# Designing a minibinder against a bacterial DNA-repair methyltransferase

The target is methylated-DNA--[protein]-cysteine S-methyltransferase from Bacteroidota, possibly a single domain of it, and the binder is a 78-residue minibinder.

Target sequence: MEIICQKTIQTPLGEMIACAADQGICLLEFTDRKNIEKQFKSLSKVLNAEIVEKKHPHFIQLEKELKEYFEGKRQRFDVPLFTTGTEFQEKVWQLLCEIPMGEIRTYKQQSEFLGNPKAIRAVGTANGINKIAILIPCHRVIGSNGELVGYAGGTWRKQKLLELEKAILF

Starting binder sequence: SPHEEMIRIAEEAIEAYAAGDLAGVFDALKRLYRLDIKYGGADPRLRRLQVEALELIKAGDPRAREVLEEIYRYVKSQ

Folding the sequences together gives this model.
């Protein structure tokens, strides 16, 4: 059975919990996230892992980079990520990571970038089960009418993240 | 067409600014932002120009006029 380290991290938008394997950060979520228990169960099951509160070098890098991000001094994250999804989900999350800070895309645009313009609903589902908030920037995808649609950490956080990134105006 | 409407809204922003109608400028920029997301592909350059215009307006900086005119030229060129 593998060991996954966890740590609580304070941010300007609230308390977060991070999980790390040696490969990288595998979970970063707001502690009041809707359905956070499902994210932990999914992670533990997929990796056949016990999650324990324990230090890890990846948390040191993560905390430094998050602090710089919230201070407006960092546009990209270098901390390693370790995702566990289907082939389709991994592709969606990889494309999310390609959206630069200060930019947005619509769900329609993301499905088009995937080469399947009919995949809008599936893209939205993959965004919603993203376990690594902020670092995999699912908050940068919005609806075609400018609506935020949803965010597991609450649309108020999605709004704040986009404002910090200067990606939205209103 | 949405593009023609975006051009007209960019003109409205300039006219509102010249009239000292800052609420009208904000309204025009909001409508332009929404049309760009819906029809214009969520253009990052247009958004950066709109952010710049809003920041200059909030600061009372007269360069806002030049940025509003750049928004108009950019929208028209698309």

Every structure and every effect on binding described here comes from computation, and none has been measured in the laboratory.

## 1. Y33I with L54I

What happens when Tyr33 on the binder's helix 2 and Leu54 on its helix 3 both become isoleucine? This variant is expected to be a weaker binder than the starting design, which remains the incumbent. In the incumbent, Tyr33 lies against the target's Ile168, Leu169 and Phe170, and Leu54 covers Leu169 and Phe170. The variant has no pose reliable enough to show what replaces those contacts. Losing the aromatic ring at 33 may matter, but the two replacements came together and neither can be blamed alone.

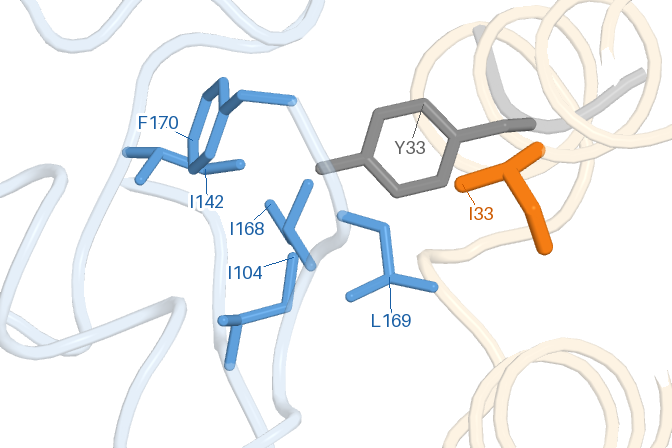
Close-up of Y33I, with the old side chain in gray, the new one in orange and the target's Ile104, Ile142, Ile168, Leu169 and Phe170 in blue. Dashes in these pictures mark polar contacts in a single prediction; the description keeps to bonds found in a majority of the models.

## 2. R34Y

What does a tyrosine do in place of Arg34, the next residue along helix 2? It is predicted to strengthen binding, so R34Y is carried forward in the new incumbent. Arg34 makes only a slight contact with the target's Asn145. Tyr34 instead rests against the target's Gly146 and Phe170. A likely reason is that an aromatic side chain suits the neighborhood of the target's Phe170 better than a charged one that was doing little.

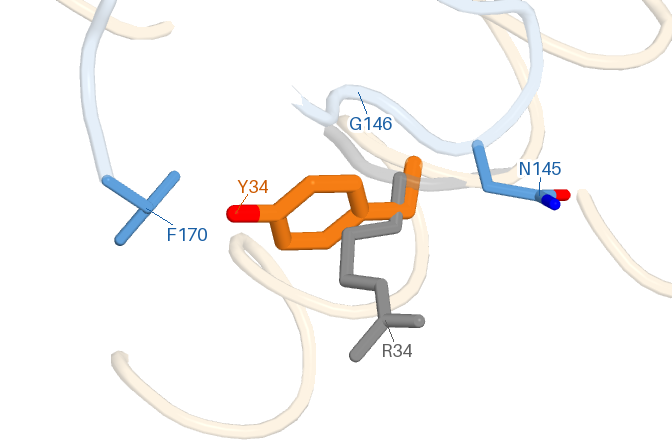
Close-up of R34Y, showing the old and new side chains with the target's Asn145, Gly146 and Phe170.

## 3. K38Y with R48Y

Could two more tyrosines help, one replacing Lys38 on helix 2 and the other Arg48 on helix 3? The pair is predicted to diminish binding by a large margin, and the incumbent stays. Before the change, Lys38 hydrogen-bonds to the target's Asn145, while Arg48 sits at the edge of the target's Glu103 with little contact. The model cannot place the variant with confidence, so its new contacts are unknown. Both replacements remove a positive charge, and Arg48 loses one near an acidic residue, which may contribute. The shares of the two cannot be separated.

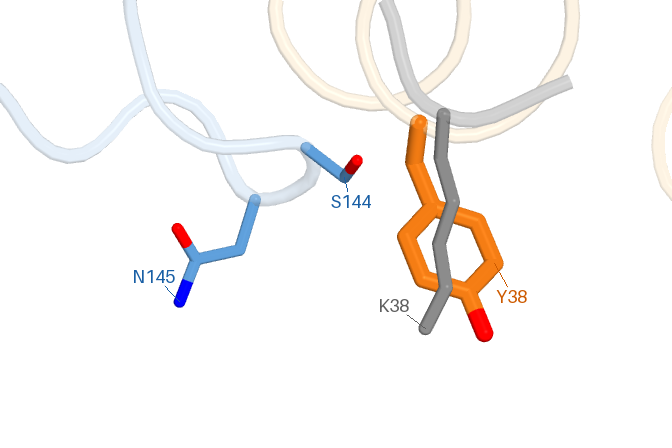
Close-up of K38Y, showing the old and new side chains with the target's Ser144 and Asn145.

## 4. V51F

What if Val51, on helix 3, grows into a phenylalanine? This variant is expected to be a stronger binder, and V51F joins R34Y in the incumbent. Val51 touches only the target's Leu169. Phe51 keeps that contact and adds one with the target's Lys166. The probable gain is size: a larger apolar side chain covers more of the target here, including the carbon-rich part of the lysine.

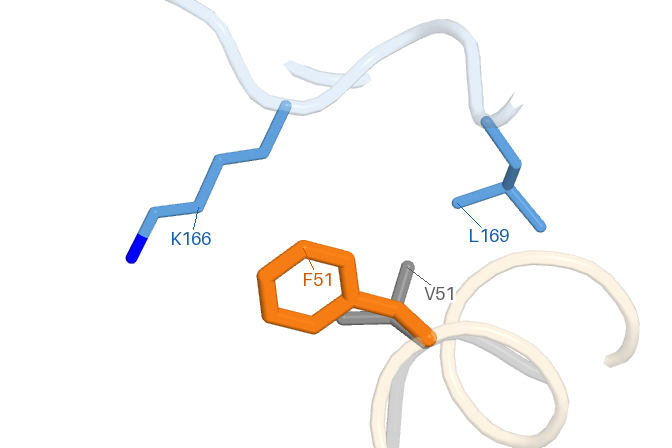
Close-up of V51F, showing the old and new side chains with the target's Lys166 and Leu169.

## 5. Q50Y

Does Gln50, the neighbor of Phe51 on helix 3, also do better as something larger, here tyrosine? The replacement is predicted to weaken binding greatly, and the incumbent is unchanged. Gln50 contacts the target's Leu169, and so does Tyr50. The listed contacts therefore do not explain the drop. Tyrosine is bulkier than glutamine, so crowding is possible, but nothing in the modelled contacts shows it directly.

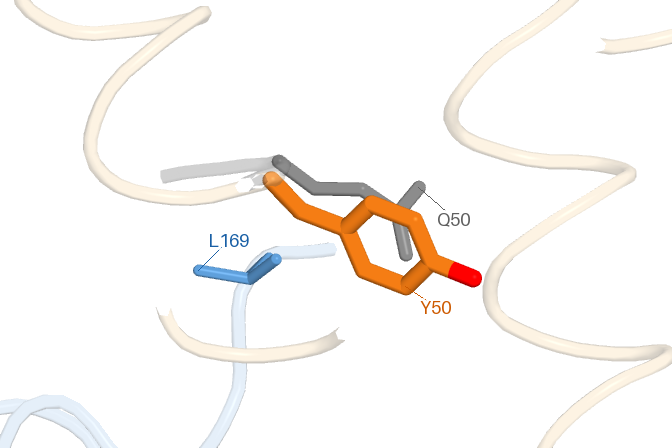
Close-up of Q50Y, showing the old and new side chains with the target's Leu169.

## 6. F51V with L54F

Can the bulk on helix 3 be moved, with Phe51 returning to valine and Leu54 becoming phenylalanine? The exchange is predicted to diminish binding severely, so the incumbent holds. Val51 has only faint contact with the target's Lys166 and Leu169, where Phe51 covered both. Phe54 still meets the target's Leu169 but no longer its Phe170. Elsewhere, the binder's Arg48 gains a salt bridge with the target's Glu103, while Tyr33 loses Leu169 and Lys38 loses its hydrogen bond to Asn145. The smaller side chain at 51 probably costs something, since the reverse change was favorable. How much L54F adds is not isolated.

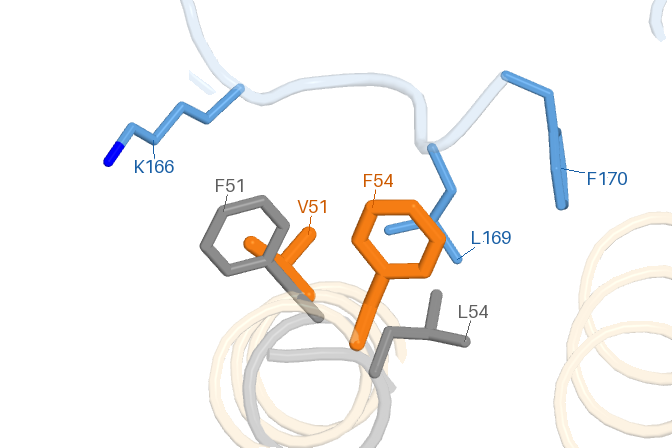
Close-up of F51V and L54F, showing the old and new side chains with the target's Lys166, Leu169 and Phe170.

## 7. K30Y

How does Lys30, near the start of the helix 2 contact surface, fare as a tyrosine? The variant is expected to be a much weaker binder, and the incumbent remains in place. Lys30 lies along the target's Phe170, a spot where an aromatic partner might seem natural. Yet the prediction gives no trustworthy placement for Tyr30, so there are no new contacts to compare. Loss of lysine's positive charge or its flexible chain is a possible cause, but only a tentative one.

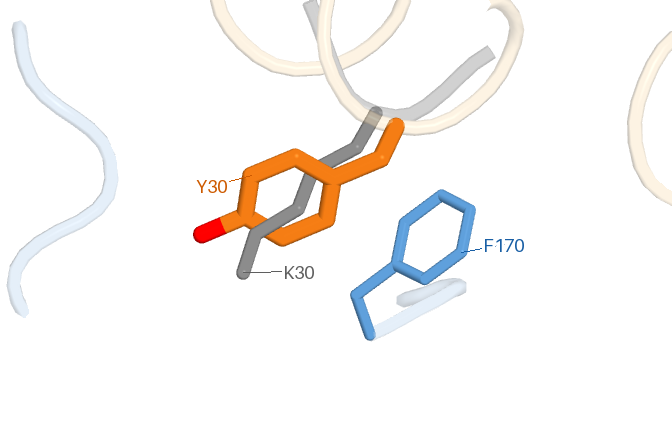
Close-up of K30Y, showing the old and new side chains with the target's Phe170.

## 8. Y33F

What does the hydroxyl group of Tyr33 contribute, if phenylalanine takes its place on helix 2? Removing it is predicted to weaken binding by a wide margin, and the incumbent keeps its tyrosine. Phe33 still meets the same three target residues, Ile168, Leu169 and Phe170. Around it, the binder's Arg47 gains contact with the target's Ala167, but Tyr34 loses Phe170 and Ile37 loses Ser144. The only chemical difference is the polar hydroxyl, so it seems to matter, although no listed contact shows how.

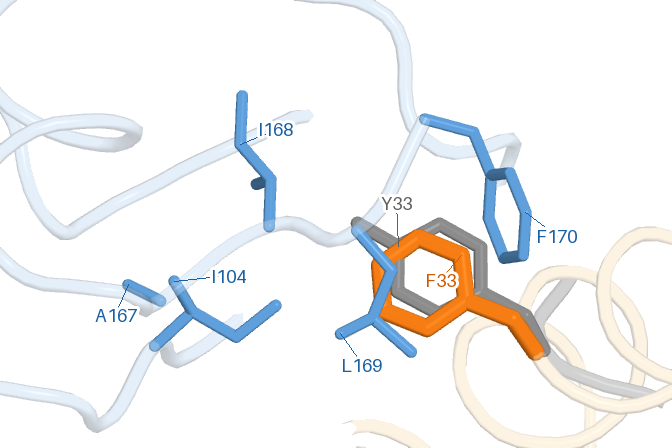
Close-up of Y33F, showing the old and new side chains with the target's Ile104, Ala167, Ile168, Leu169 and Phe170.

## 9. Y33S

And if the position keeps a hydroxyl but loses the ring, with serine replacing Tyr33? This variant is also predicted to diminish binding heavily, leaving the incumbent as it was. Ser33 only grazes the target's Ile168 and Leu169 and does not reach Phe170. The binder's Tyr34 and Leu54 lose Phe170 too, and Ile37 loses Ser144. New contacts appear, from Ile37 and Phe51 to Ile168 and a salt bridge from Glu55 to the target's Lys166, but they do not make up the predicted loss. Serine is probably too small to fill the space of a tyrosine.

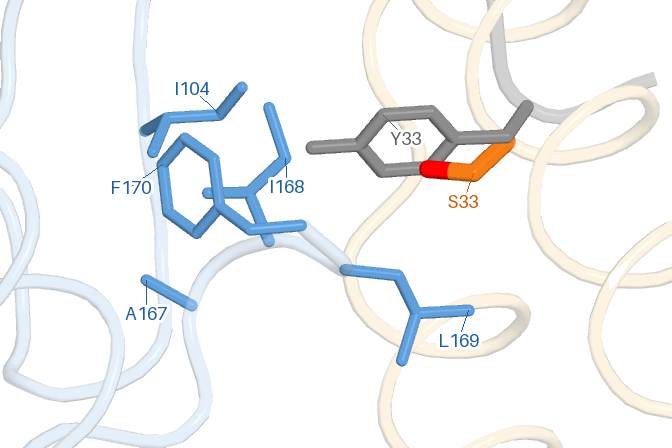
Close-up of Y33S, showing the old and new side chains with the target's Ile104, Ala167, Ile168, Leu169 and Phe170.

## 10. G41S with A42V

What happens in the loop between helices 2 and 3 when Gly41 becomes serine and Ala42 becomes valine? Together they are predicted to boost binding, and both replacements enter the incumbent alongside R34Y and V51F. The change has costs: Gly41's backbone hydrogen bond to the target's Gln109 gives way to a slight touch from Ser41, and Ile37 loses Ser144. Ala42 contacts the target's Ile104, whereas Val42 meets Arg105 and Phe113. Valine's larger apolar surface plausibly suits Phe113, but the two replacements were not tested apart.

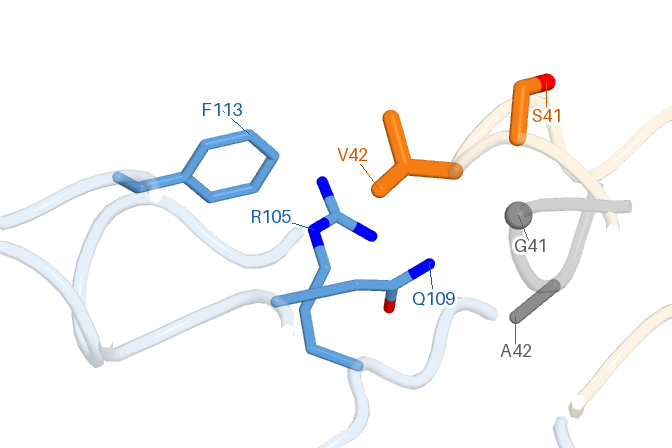
Close-up of A42V and G41S, with the old binder laid onto the new pose and the target's Arg105, Gln109 and Phe113 drawn.

## 11. K30R with Q50R

Will arginine serve at Lys30 on helix 2 and at Gln50 on helix 3? The double variant is expected to be a far weaker binder, and the incumbent stands. Lys30 contacts the target's Phe170 and Gln50 its Leu169, but the variant's pose is too uncertain to read. K30R keeps the positive charge, so charge alone does not ensure success at 30 in this pairing. Q50R adds a charge beside an apolar residue, which may be unfavorable. Neither replacement can be singled out.

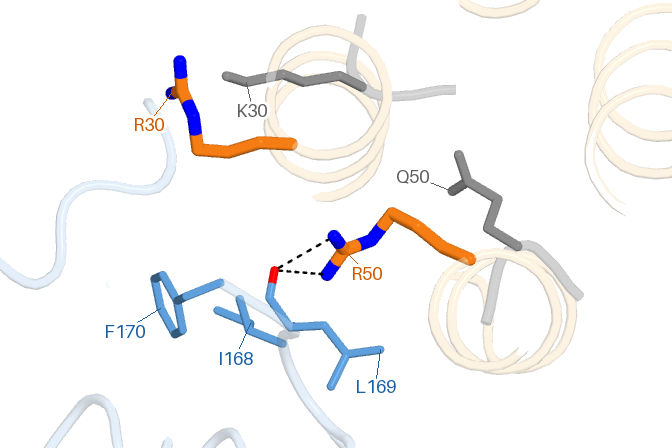
Close-up of Q50R and K30R, showing the old and new side chains with the target's Ile168, Leu169 and Phe170.

## 12. R47S

Can Arg47, on helix 3, be trimmed to a serine? The replacement is predicted to weaken binding strongly, so the incumbent retains its arginine. Arg47 covers the target's Ile104, while Ser47 has just a marginal contact with Leu169. The loop shifts as well: Val42 trades the target's Arg105 and Phe113 for Ile104, and Ser41 makes a backbone hydrogen bond to Gln109. Serine is likely too short to replace arginine's reach.

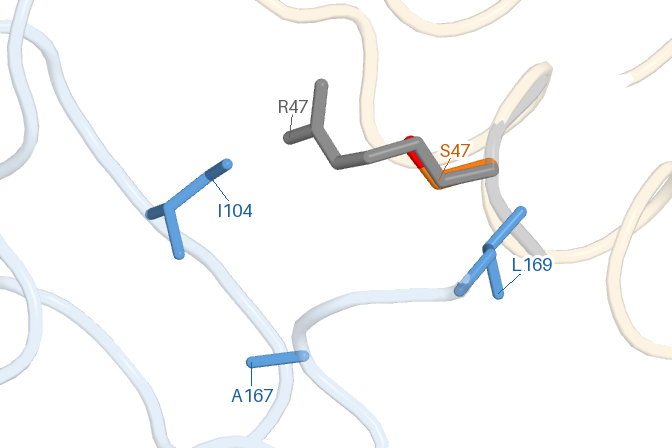
Close-up of R47S, showing the old and new side chains with the target's Ile104, Ala167 and Leu169.

## 13. K30F

Does a purely apolar ring do any better at position 30, with phenylalanine replacing the lysine on helix 2? K30F is predicted to diminish binding by a large amount, and the incumbent is kept. Lys30's contact is again with the target's Phe170, and the variant again lacks a dependable pose. Phenylalanine and tyrosine both lack lysine's charge and flexibility, so one or both properties may matter, though the contacts cannot confirm it.

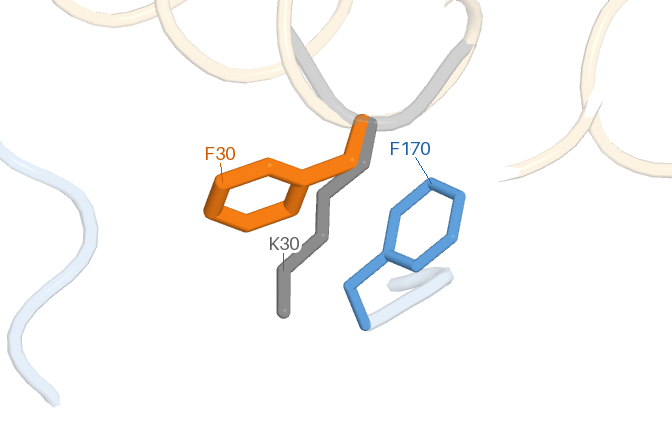
Close-up of K30F, with the variant laid onto the earlier design's pose and the target's Phe170 drawn.

## 14. K38Y with L54A

What if Lys38 on helix 2 becomes tyrosine while Leu54 on helix 3 shrinks to alanine? This combination is expected to be a much weaker binder, and the incumbent carries on. Here Lys38 has only light contact with the target's Ser144 and Asn145, while Leu54 covers Leu169 and Phe170. No new contacts can be read, because the variant's placement is unreliable. Alanine offers far less apolar surface than leucine, a plausible part of the loss, but K38Y has again been tried only with a partner.

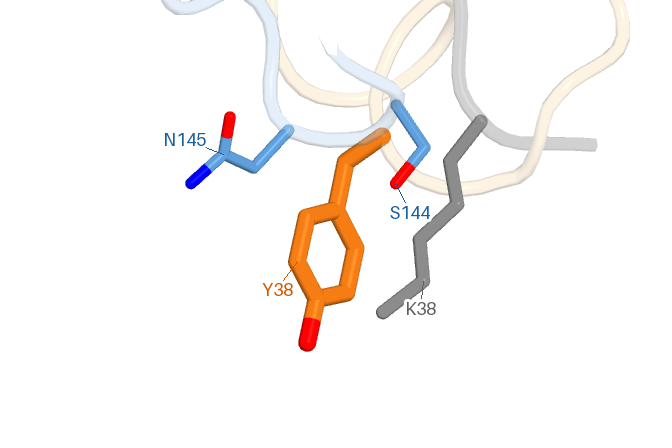
Close-up of K38Y, showing the old and new side chains with the target's Ser144 and Asn145.

## 15. L54K

Can Leu54 on helix 3 be swapped for a lysine, a long side chain with a charged end? Binding is predicted to stay about the same, so the incumbent is not replaced. Leu54 touches the target's Leu169 and Phe170. Lys54 keeps the contact with Phe170, and its side chain hydrogen-bonds to the backbone of Leu169. The new polar contact probably offsets the lost apolar one, leaving little net change.

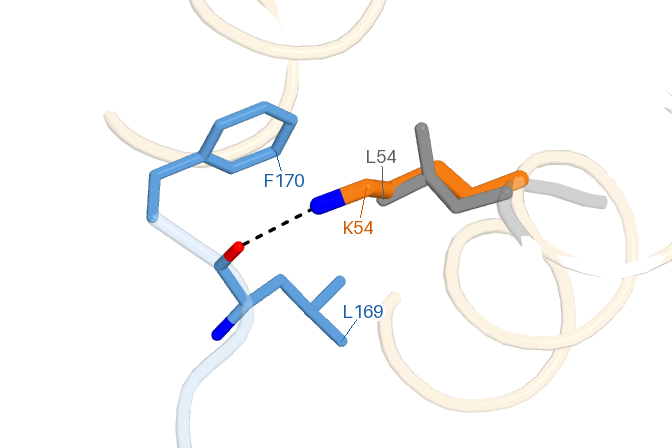
Close-up of L54K, showing the old and new side chains with the target's Leu169 and Phe170.

## 16. I37L with Q50E

How do two modest changes fare together, Ile37 to leucine on helix 2 and Gln50 to glutamate on helix 3? They are predicted to weaken binding greatly, and the incumbent is retained. Ile37 touches the target's Ile104, Ile142 and Gly146, whereas Leu37 keeps only Ile142. Glu50 still contacts Leu169. In the loop, Val42 again leaves Arg105 and Phe113 for Ile104, and Ser41 makes a backbone hydrogen bond to Gln109. Leucine's different shape may fit less well, but the effect of Q50E is not separated.

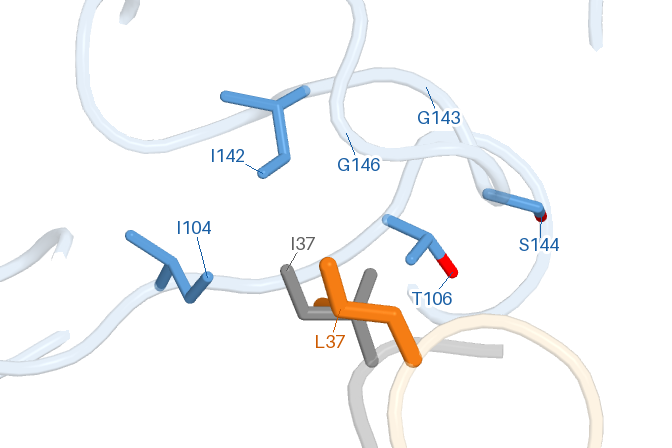
Close-up of I37L, showing the old and new side chains with the target's Ile104, Thr106, Ile142, Gly143, Ser144 and Gly146.

## The best design

The overall best is the incumbent set in the tenth trial, which carries R34Y, V51F, G41S and A42V. It is expected to be a far stronger binder than the starting design, and its modelled interface is confident.

Best binder sequence: SPHEEMIRIAEEAIEAYAAGDLAGVFDALKRLYYLDIKYGSVDPRLRRLQFEALELIKAGDPRAREVLEEIYRYVKSQ

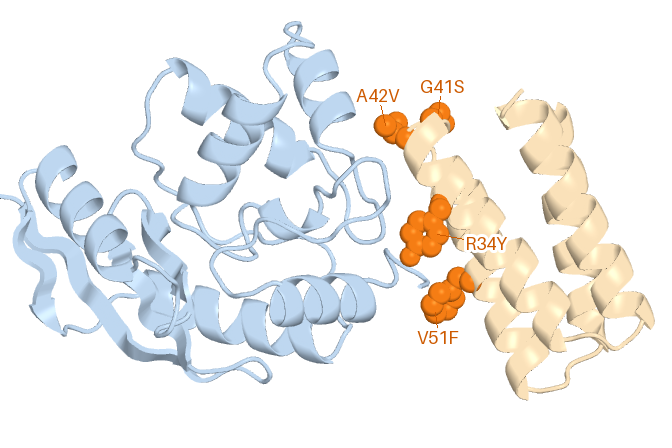
The whole final complex, with the target in pale blue, the binder in pale orange and the side chains that differ from the start as orange spheres.

## What this target wants from a binder

The predictions favor a binder that covers the target's apolar tail, Ile168 to Phe170, with closely matched side chains. Position 33 is the most demanding: it appears to need tyrosine's ring and hydroxyl together, since phenylalanine and serine each fail alone in the predictions. Tyrosine at 34 and phenylalanine at 51 add favorable aromatic and apolar cover.

Position 30 favors lysine over tyrosine or phenylalanine; arginine was tried only with Q50R. Position 50 favors glutamine over tyrosine, and its arginine and glutamate variants also did poorly, though always with a partner. Position 54 accepts leucine or lysine about equally, while isoleucine, phenylalanine and alanine appear only in losing pairs.

Toward the target's Glu103 and Ile104, a long arginine at 47 is favored over serine. Arg48 forms a salt bridge with Glu103 in the best design, so keeping its positive charge is sensible, if not proven by a separate test. Isoleucine at 37 and lysine at 38 are also best left alone, with the same doubt. In the loop, serine at 41 with valine at 42 is favored as a pair.

The main things to avoid are shrinking side chains that cover the apolar tail and assuming that any added aromatic will help: tyrosine is favorable at 34 but costly at 30 and 50.